# Side-chain replacements in a nanobody against a bacterial RNA helicase

The target is a bacterial RNA helicase, modelled with this sequence: MYTIKLMNEYLHGPIWIYDEDGYIRRKYPLIDNNEELQRLNEQARKLYDSFYSFDENDNACTFNEDEYKAAHKEMVEIIKKIIQKLEEINNNDFVIEDYITKDIVD

The starting nanobody has this sequence, numbered consecutively and not by an antibody scheme: QVQLVESGGGVVQPGRSLRLSCAASGFTSLIDIMGWYRQAPGKQRELVASILVRDELDNYADSVKGRFTISRDNSKNTMYLQMNSLKPEDTAVYYCATFRRVRGIMYAYWGQGTQVTVSS

In silico complex, binder last:
Amino acid sequence: MYTIKLMNEYLHGPIWIYDEDGYIRRKYPLIDNNEELQRLNEQARKLYDSFYSFDENDNACTFNEDEYKAAHKEMVEIIKKIIQKLEEINNNDFVIEDYITKDIVD
Amino acid sequence: QVQLVESGGGVVQPGRSLRLSCAASGFTSLIDIMGWYRQAPGKQRELVASILVRDELDNYADSVKGRFTISRDNSKNTMYLQMNSLKPEDTAVYYCATFRRVRGIMYAYWGQGTQVTVSS
């Protein structure tokens, strides 16, 4: 059973595909060929990447936590649409692990 | 110490192709992410294509999907951008970039840029 992990990482959309042995898959036509999933994946990537900024005088990047928190609802809405579309195309091909929509903050 | 050297820019007619190269040197450990950005006059710098090096995963901006291909030579820390079916809106300065995470901090390194002009 493949696993689709939903995780934010700089310069990669939230959709990460893992095979039965836990290896990342670079190609997965069921998802790669779905235009709506690709659109949503890019939308989420652009949003997440926008929280990183680069200072022309310093190579170290800054992650804007306040903007991230303020955009949380917007991110969650995109991820829910991704989950809905994934569930529509799934025929016991994969399980979904969502690491984005839970807000576990102490 | 860290150097990124772009090459391959130029002036071409619409519909033609260009291949950009970026050689990265002076790194003491593996680069985590390599990418191409572009900046047109009066616009903000935008991502064109990237590779997550460890996972060999590439990503593309919607405006270049199907026309541009990013690749790399693992043995040389060199990456390439094959640009096919060029359009006037692809006119920009193209920058290669590398990103490296050290002790939780992401570091970005940029080249000086190479001009690509698409005009008839």

All structures and effects described here come from computation, and none has been measured by experiment.

## The CDR3 and CDR2 contacts

We begin with Y107->L in CDR3, which is predicted to hurt binding. The tyrosine rests against target N59 and A60, and with leucine the complex cannot be modelled reliably. A flat ring may suit this loop better than a branched side chain. The starting sequence remains the working design.

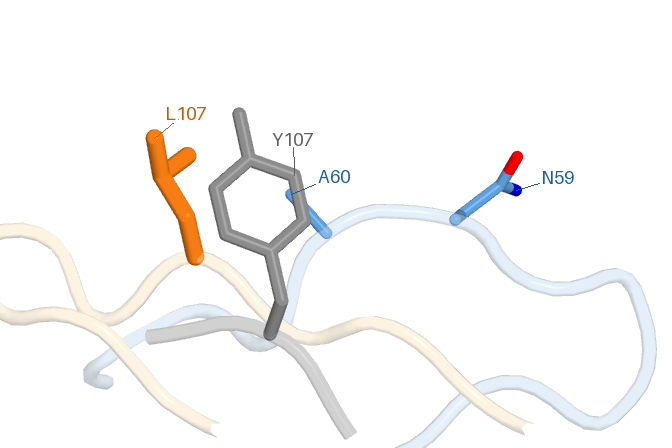
Y107->L beside target N59 and A60, with the old side chain in gray, the new one in orange and target residues in blue. Here and below, any dashes link polar atoms that lie close in one sampled model; the text counts only contacts that most of the models share.

In the modelled complex, the CDR2 variant D55->P binds less favorably than the working design. The aspartate lies against target I24, while the proline variant finds no dependable placement. Proline restricts the backbone and lacks an amide hydrogen, so it may distort the loop.

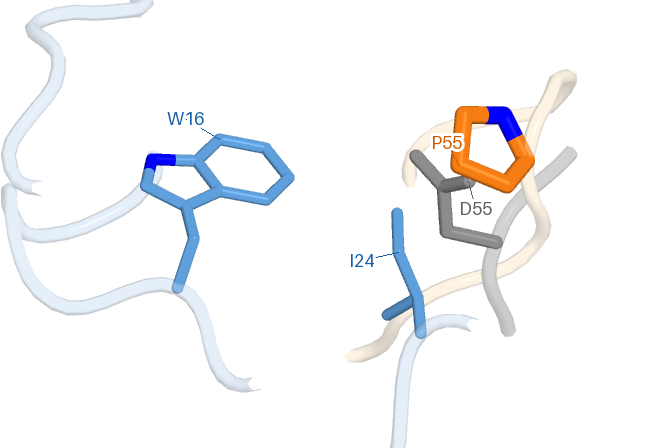
D55->P with target W16 and I24.

After Y107->N, the binder is expected to lose affinity. A small polar amide replaces the ring that covers target N59 and A60, and the binding mode again becomes uncertain. Since leucine also fails here, the size or shape of tyrosine probably matters.

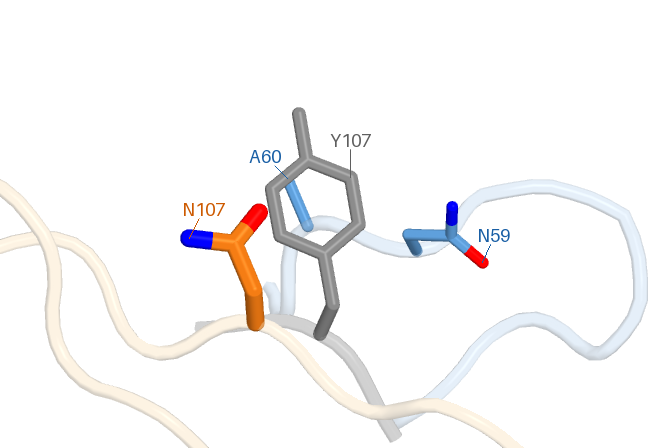
Y107->N with target N59 and A60.

Consider next R101->Y/Y107->K in CDR3, a pair predicted to weaken binding. It removes both the charge that forms a salt bridge with target E9 and the ring against target N59 and A60. No trustworthy structure results, and the loss cannot be assigned to either replacement alone.

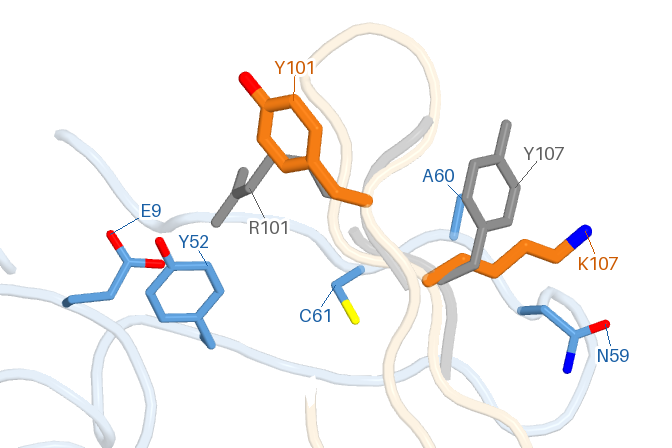
R101->Y/Y107->K, superimposed on the earlier design's pose, with target E9, Y52, N59, A60 and C61.

The D55->W variant is computed to bind about as favorably as the working design and is not retained. Tryptophan keeps the contact with target I24 and also reaches target E9 and W16. The broader contact brings no evident benefit, for reasons the structure leaves unclear.

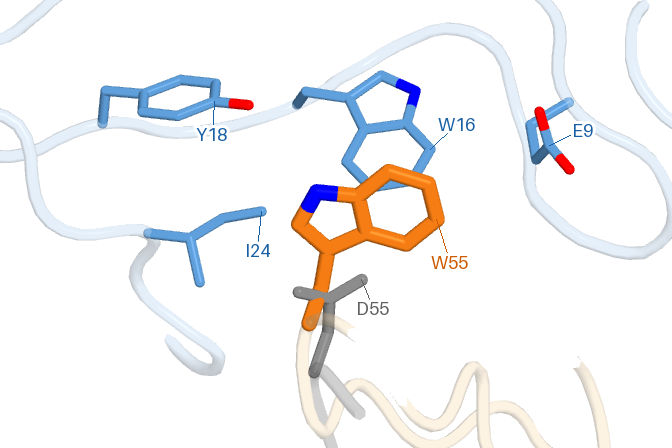
D55->W with target E9, W16, Y18 and I24.

## Around target Y10, L11 and C61

With F99->L in CDR3, predicted affinity falls. The phenylalanine sits against target Y10, L11 and F54, whereas the leucine variant cannot be placed with confidence. Leucine is also hydrophobic, but probably fills this largely aromatic cluster less well.

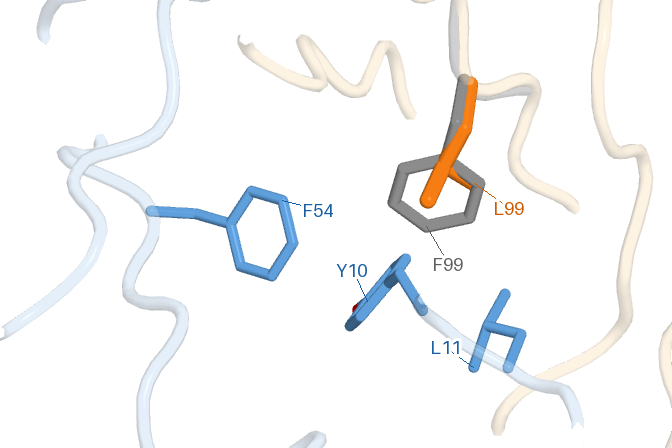
F99->L, superimposed on the earlier design's pose, with target Y10, L11 and F54.

Another CDR3 replacement, M106->L, is predicted to help binding and enters the working design. Leucine preserves methionine's packing against target Y10 and C61, along with the backbone hydrogen bond to C61, and adds contact with target Y52. Its branched, less flexible side chain may fit more snugly against these tyrosines.

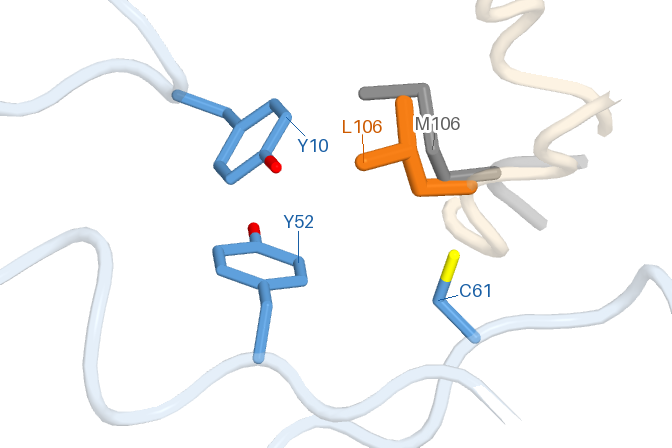
M106->L with target Y10, Y52 and C61.

In the calculations, the CDR2 variant S50->M/L57->D binds far less favorably than the working design. Binder S50 touches target L11 and hydrogen-bonds to its backbone, while binder L57 lies among target H12, W16, I24 and R26. The variant yields no reliable complex. Methionine may crowd a tight site and aspartate may put charge where hydrophobic packing is needed, but their effects are not separated.

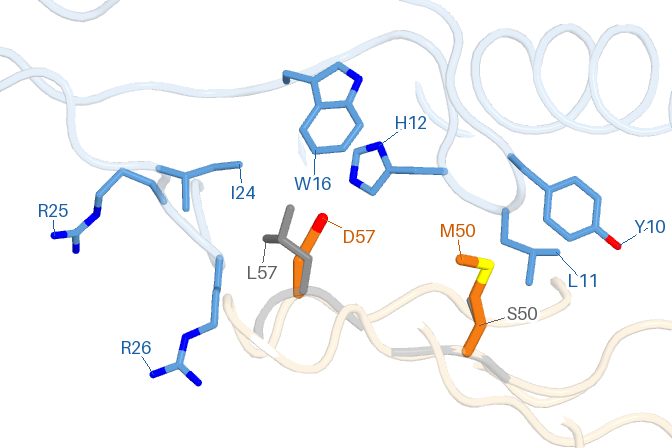
S50->M/L57->D, superimposed on the earlier design's pose, with target Y10, L11, H12, W16, I24, R25 and R26.

After R101->W, expected affinity is about level with the working design, which keeps arginine. A salt bridge to target E9 and a hydrogen bond to target Y52 give way to packing against Y52. Binder framework residue D62 also comes against the similarly charged target E42. These gains and losses may roughly cancel.

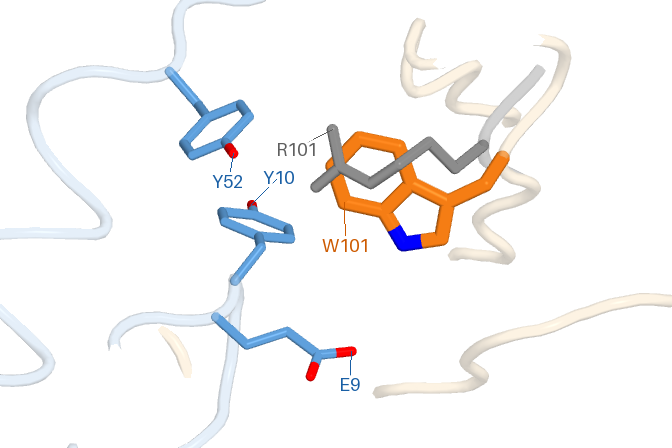
R101->W with target E9, Y10 and Y52.

The CDR3 replacement I105->L is predicted to impair binding. Isoleucine leans on target A60, and its isomer leaves the complex poorly defined. Branching next to the backbone may help shape the loop, although the contact alone does not explain such sensitivity.

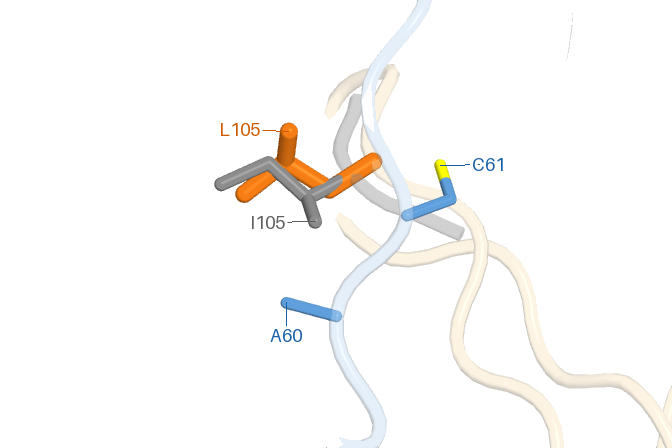
I105->L with target A60 and C61.

## CDR2 near target W16 and the CDR3 flank

In the model, the D55->Y variant binds more favorably than the working design and takes its place. Tyrosine contacts target W16 as well as I24, and binder L52 gains contact with target L11. An aromatic ring plausibly suits this nonpolar patch. Tryptophan also reaches target W16 without a benefit, however, so the particular size or hydroxyl of tyrosine may matter.

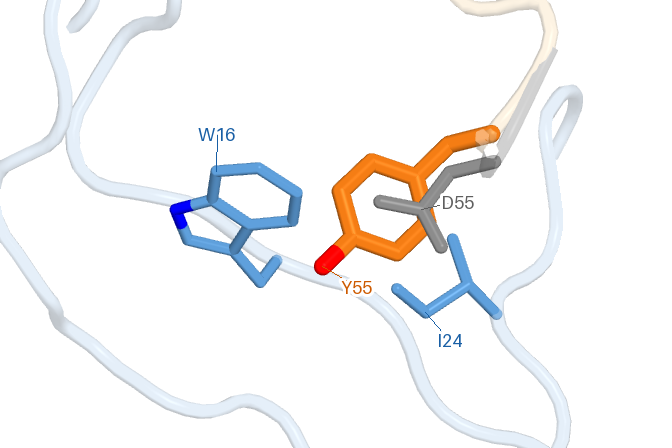
D55->Y with target W16 and I24.

Following E56->D/L106->M, in CDR2 and CDR3, the binder shows a predicted loss of affinity. Aspartate keeps the salt bridge to target R26, but methionine gives up target Y52. Hydrogen bonds from binder Y37 to target Y10 and from binder R101 to target Y52 disappear, as does the contact of binder L52 with target L11. New interactions, including a salt bridge from binder R45 to target D58, apparently do not compensate. Undoing the favorable leucine is the likelier cause, though this pair cannot establish it.

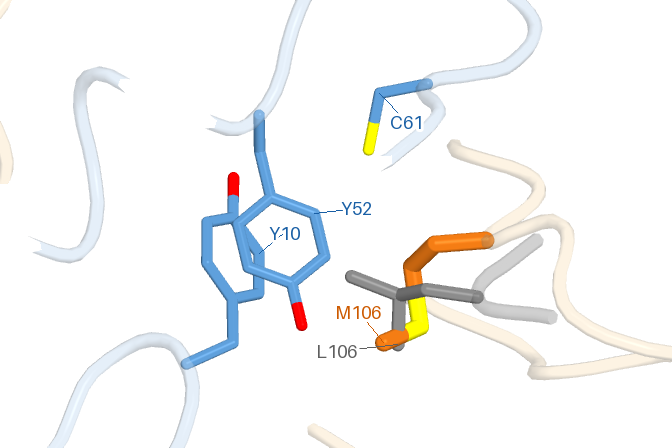
L106->M with target Y10, Y52 and C61.

Now take L52->H/E56->D in CDR2, which is predicted to strengthen binding; both replacements are carried forward. Histidine still touches target L11 and H12, and trades contact with target W16 for a hydrogen bond to the backbone of target Y10. Aspartate retains the salt bridge to target R26 and also packs against it. At target L11, binder S50 gains a contact and binder I33 loses one. The new hydrogen bond may help position CDR2, but this variant isolates neither replacement.

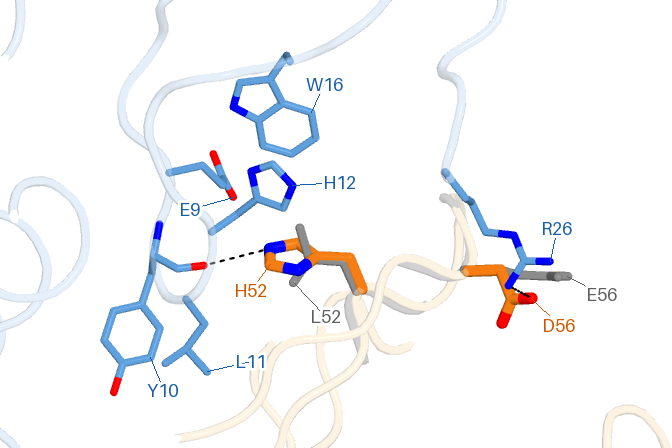
L52->H/E56->D with target E9, Y10, L11, H12, W16 and R26.

The Y107->T variant is modelled to bind far less favorably than the working design. Where tyrosine covers target N59 and A60, threonine only grazes target N59 and C61. Binder I105 loses its contact with target A60, and binder A108 loses a backbone hydrogen bond to target N59. New salt bridges, from binder R45 to target E56 and from binder D58 to target R26, do not rescue it. The ring seems to support the neighboring stretch of CDR3, consistent with the leucine and asparagine variants.

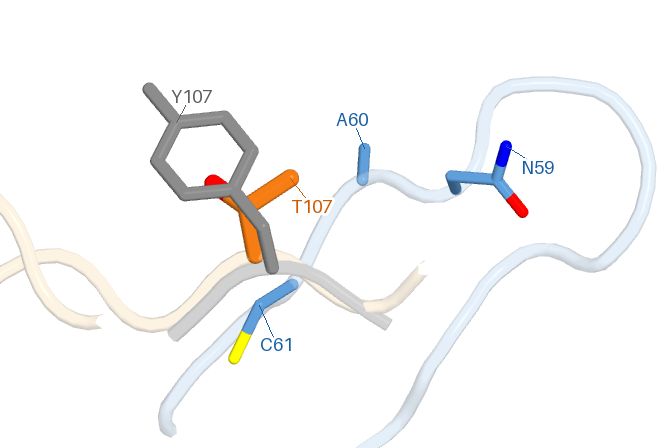
Y107->T with target N59, A60 and C61.

After Y55->V, affinity is expected to drop. Valine keeps the contact with target I24 but no longer reaches target W16. Hydrophobicity alone therefore appears insufficient to match tyrosine here.

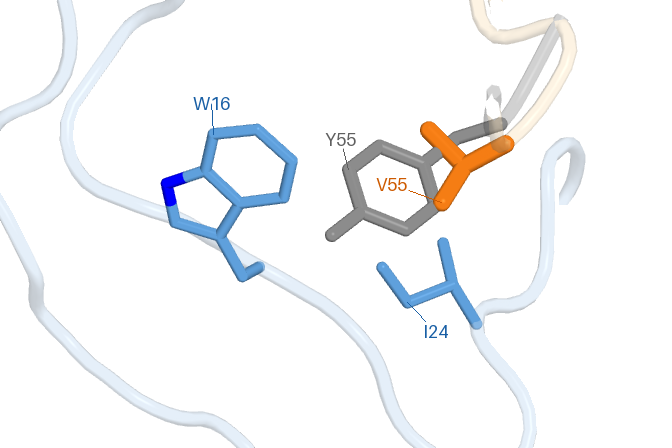
Y55->V with target W16 and I24.

## The surroundings of target L11 and R26

Turning to the binder's own N59, in CDR2, N59->L is predicted to improve binding and joins the working design. Asparagine only brushes target L11, E42 and R45, whereas leucine settles against L11 and R45. It probably extends the nonpolar cover around target L11, helped by the arginine's hydrocarbon stem. The gain comes even though binder S50 loosens from target L11, and binder H52 from target L11 and H12.

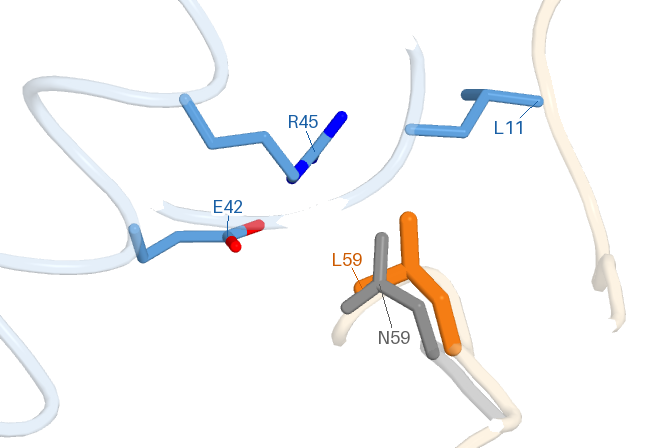
Binder N59->L with target L11, E42 and R45.

In the computed complex, the F99->V variant binds far less favorably than the working design. Valine makes no consistent contact in place of the ring's packing against target Y10, L11 and F54. Binder R101 also loses its hydrogen bond to target Y52, and binder I105 its contact with target A60. Together with the leucine variant, this suggests that smaller aliphatic side chains cannot anchor CDR3 here.

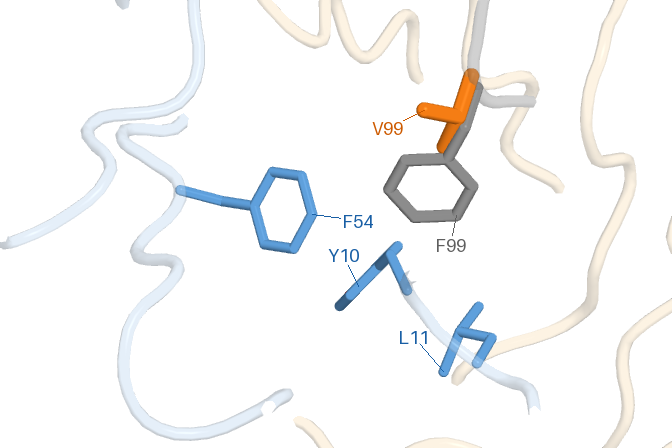
F99->V with target Y10, L11 and F54.

With S50->Q, the binder suffers a large predicted loss of affinity. Serine now makes only glancing contact with target L11, yet glutamine leaves no credible binding arrangement. There may be no room for a longer side chain, which would also fit the earlier pair containing methionine at this position.

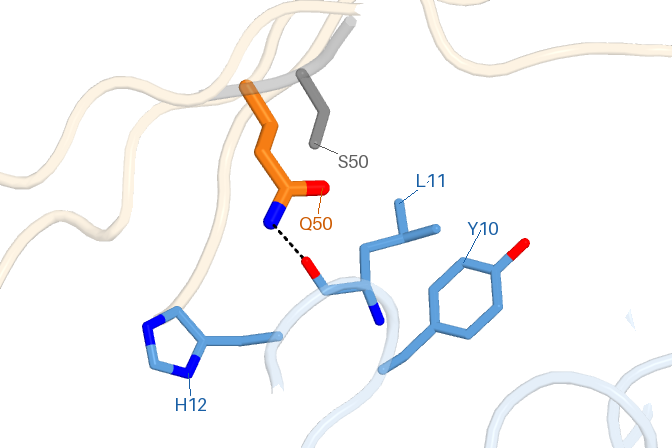
S50->Q with target Y10, L11 and H12.

The reversion D56->E is predicted to leave binding about unchanged, and aspartate stays. Its salt bridge with target R26 dwindles to a marginal contact with glutamate, so that bridge seems to contribute little. This points to histidine as the likelier source of the gain from L52->H/E56->D.

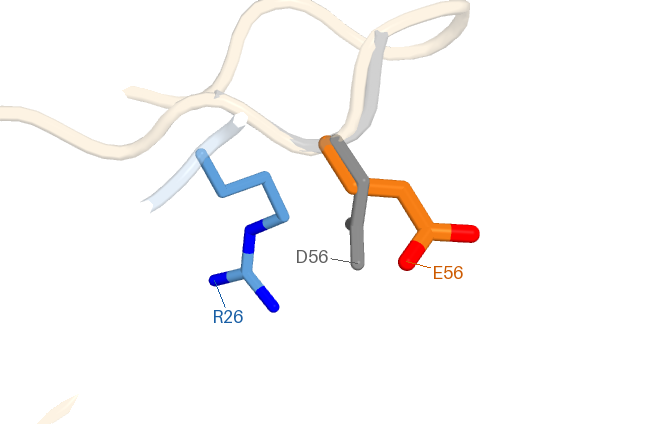
D56->E with target R26.

## The interface as a whole

The best design carries L52->H/D55->Y/E56->D/N59->L/M106->L. Its interface is modelled with confidence, and it is predicted to bind far more favorably than the starting nanobody.

Its sequence is: QVQLVESGGGVVQPGRSLRLSCAASGFTSLIDIMGWYRQAPGKQRELVASIHVRYDLDLYADSVKGRFTISRDNSKNTMYLQMNSLKPEDTAVYYCATFRRVRGILYAYWGQGTQVTVSS

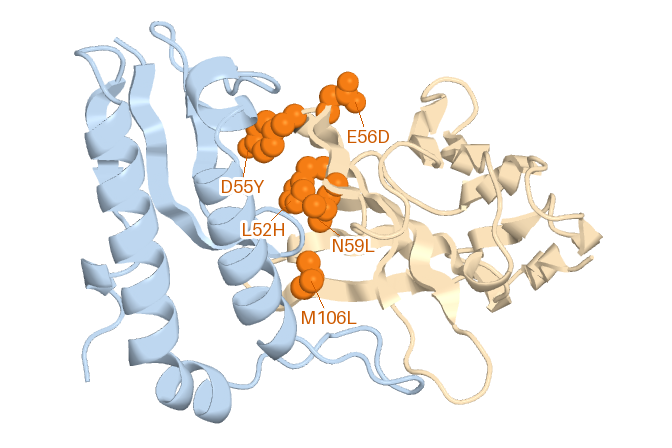
The whole final complex, with the target in pale blue, the binder in pale orange and side chains that differ from the start as orange spheres.

The predictions favor a binder that surrounds target Y10 and L11 with closely fitting hydrophobic side chains: phenylalanine at 99 and leucines at 59 and 106. Along target N59 to C61, they favor isoleucine at 105 and tyrosine at 107, beside the backbone hydrogen bonds made by binder residues 106 and 108. In CDR2 they favor tyrosine at 55 against target W16 and I24, a small residue at 50, and probably a hydrogen-bonding histidine at 52. Leucine at 57 also seems worth keeping, although it is tested only in a pair.

The charged binder positions appear more tolerant, with either acid serving at 56 and tryptophan matching arginine at 101. The predictions argue against smaller nonaromatic residues at 99 or 107, long side chains at 50, proline or valine at 55, and even the conservative exchange of isoleucine for leucine at 105.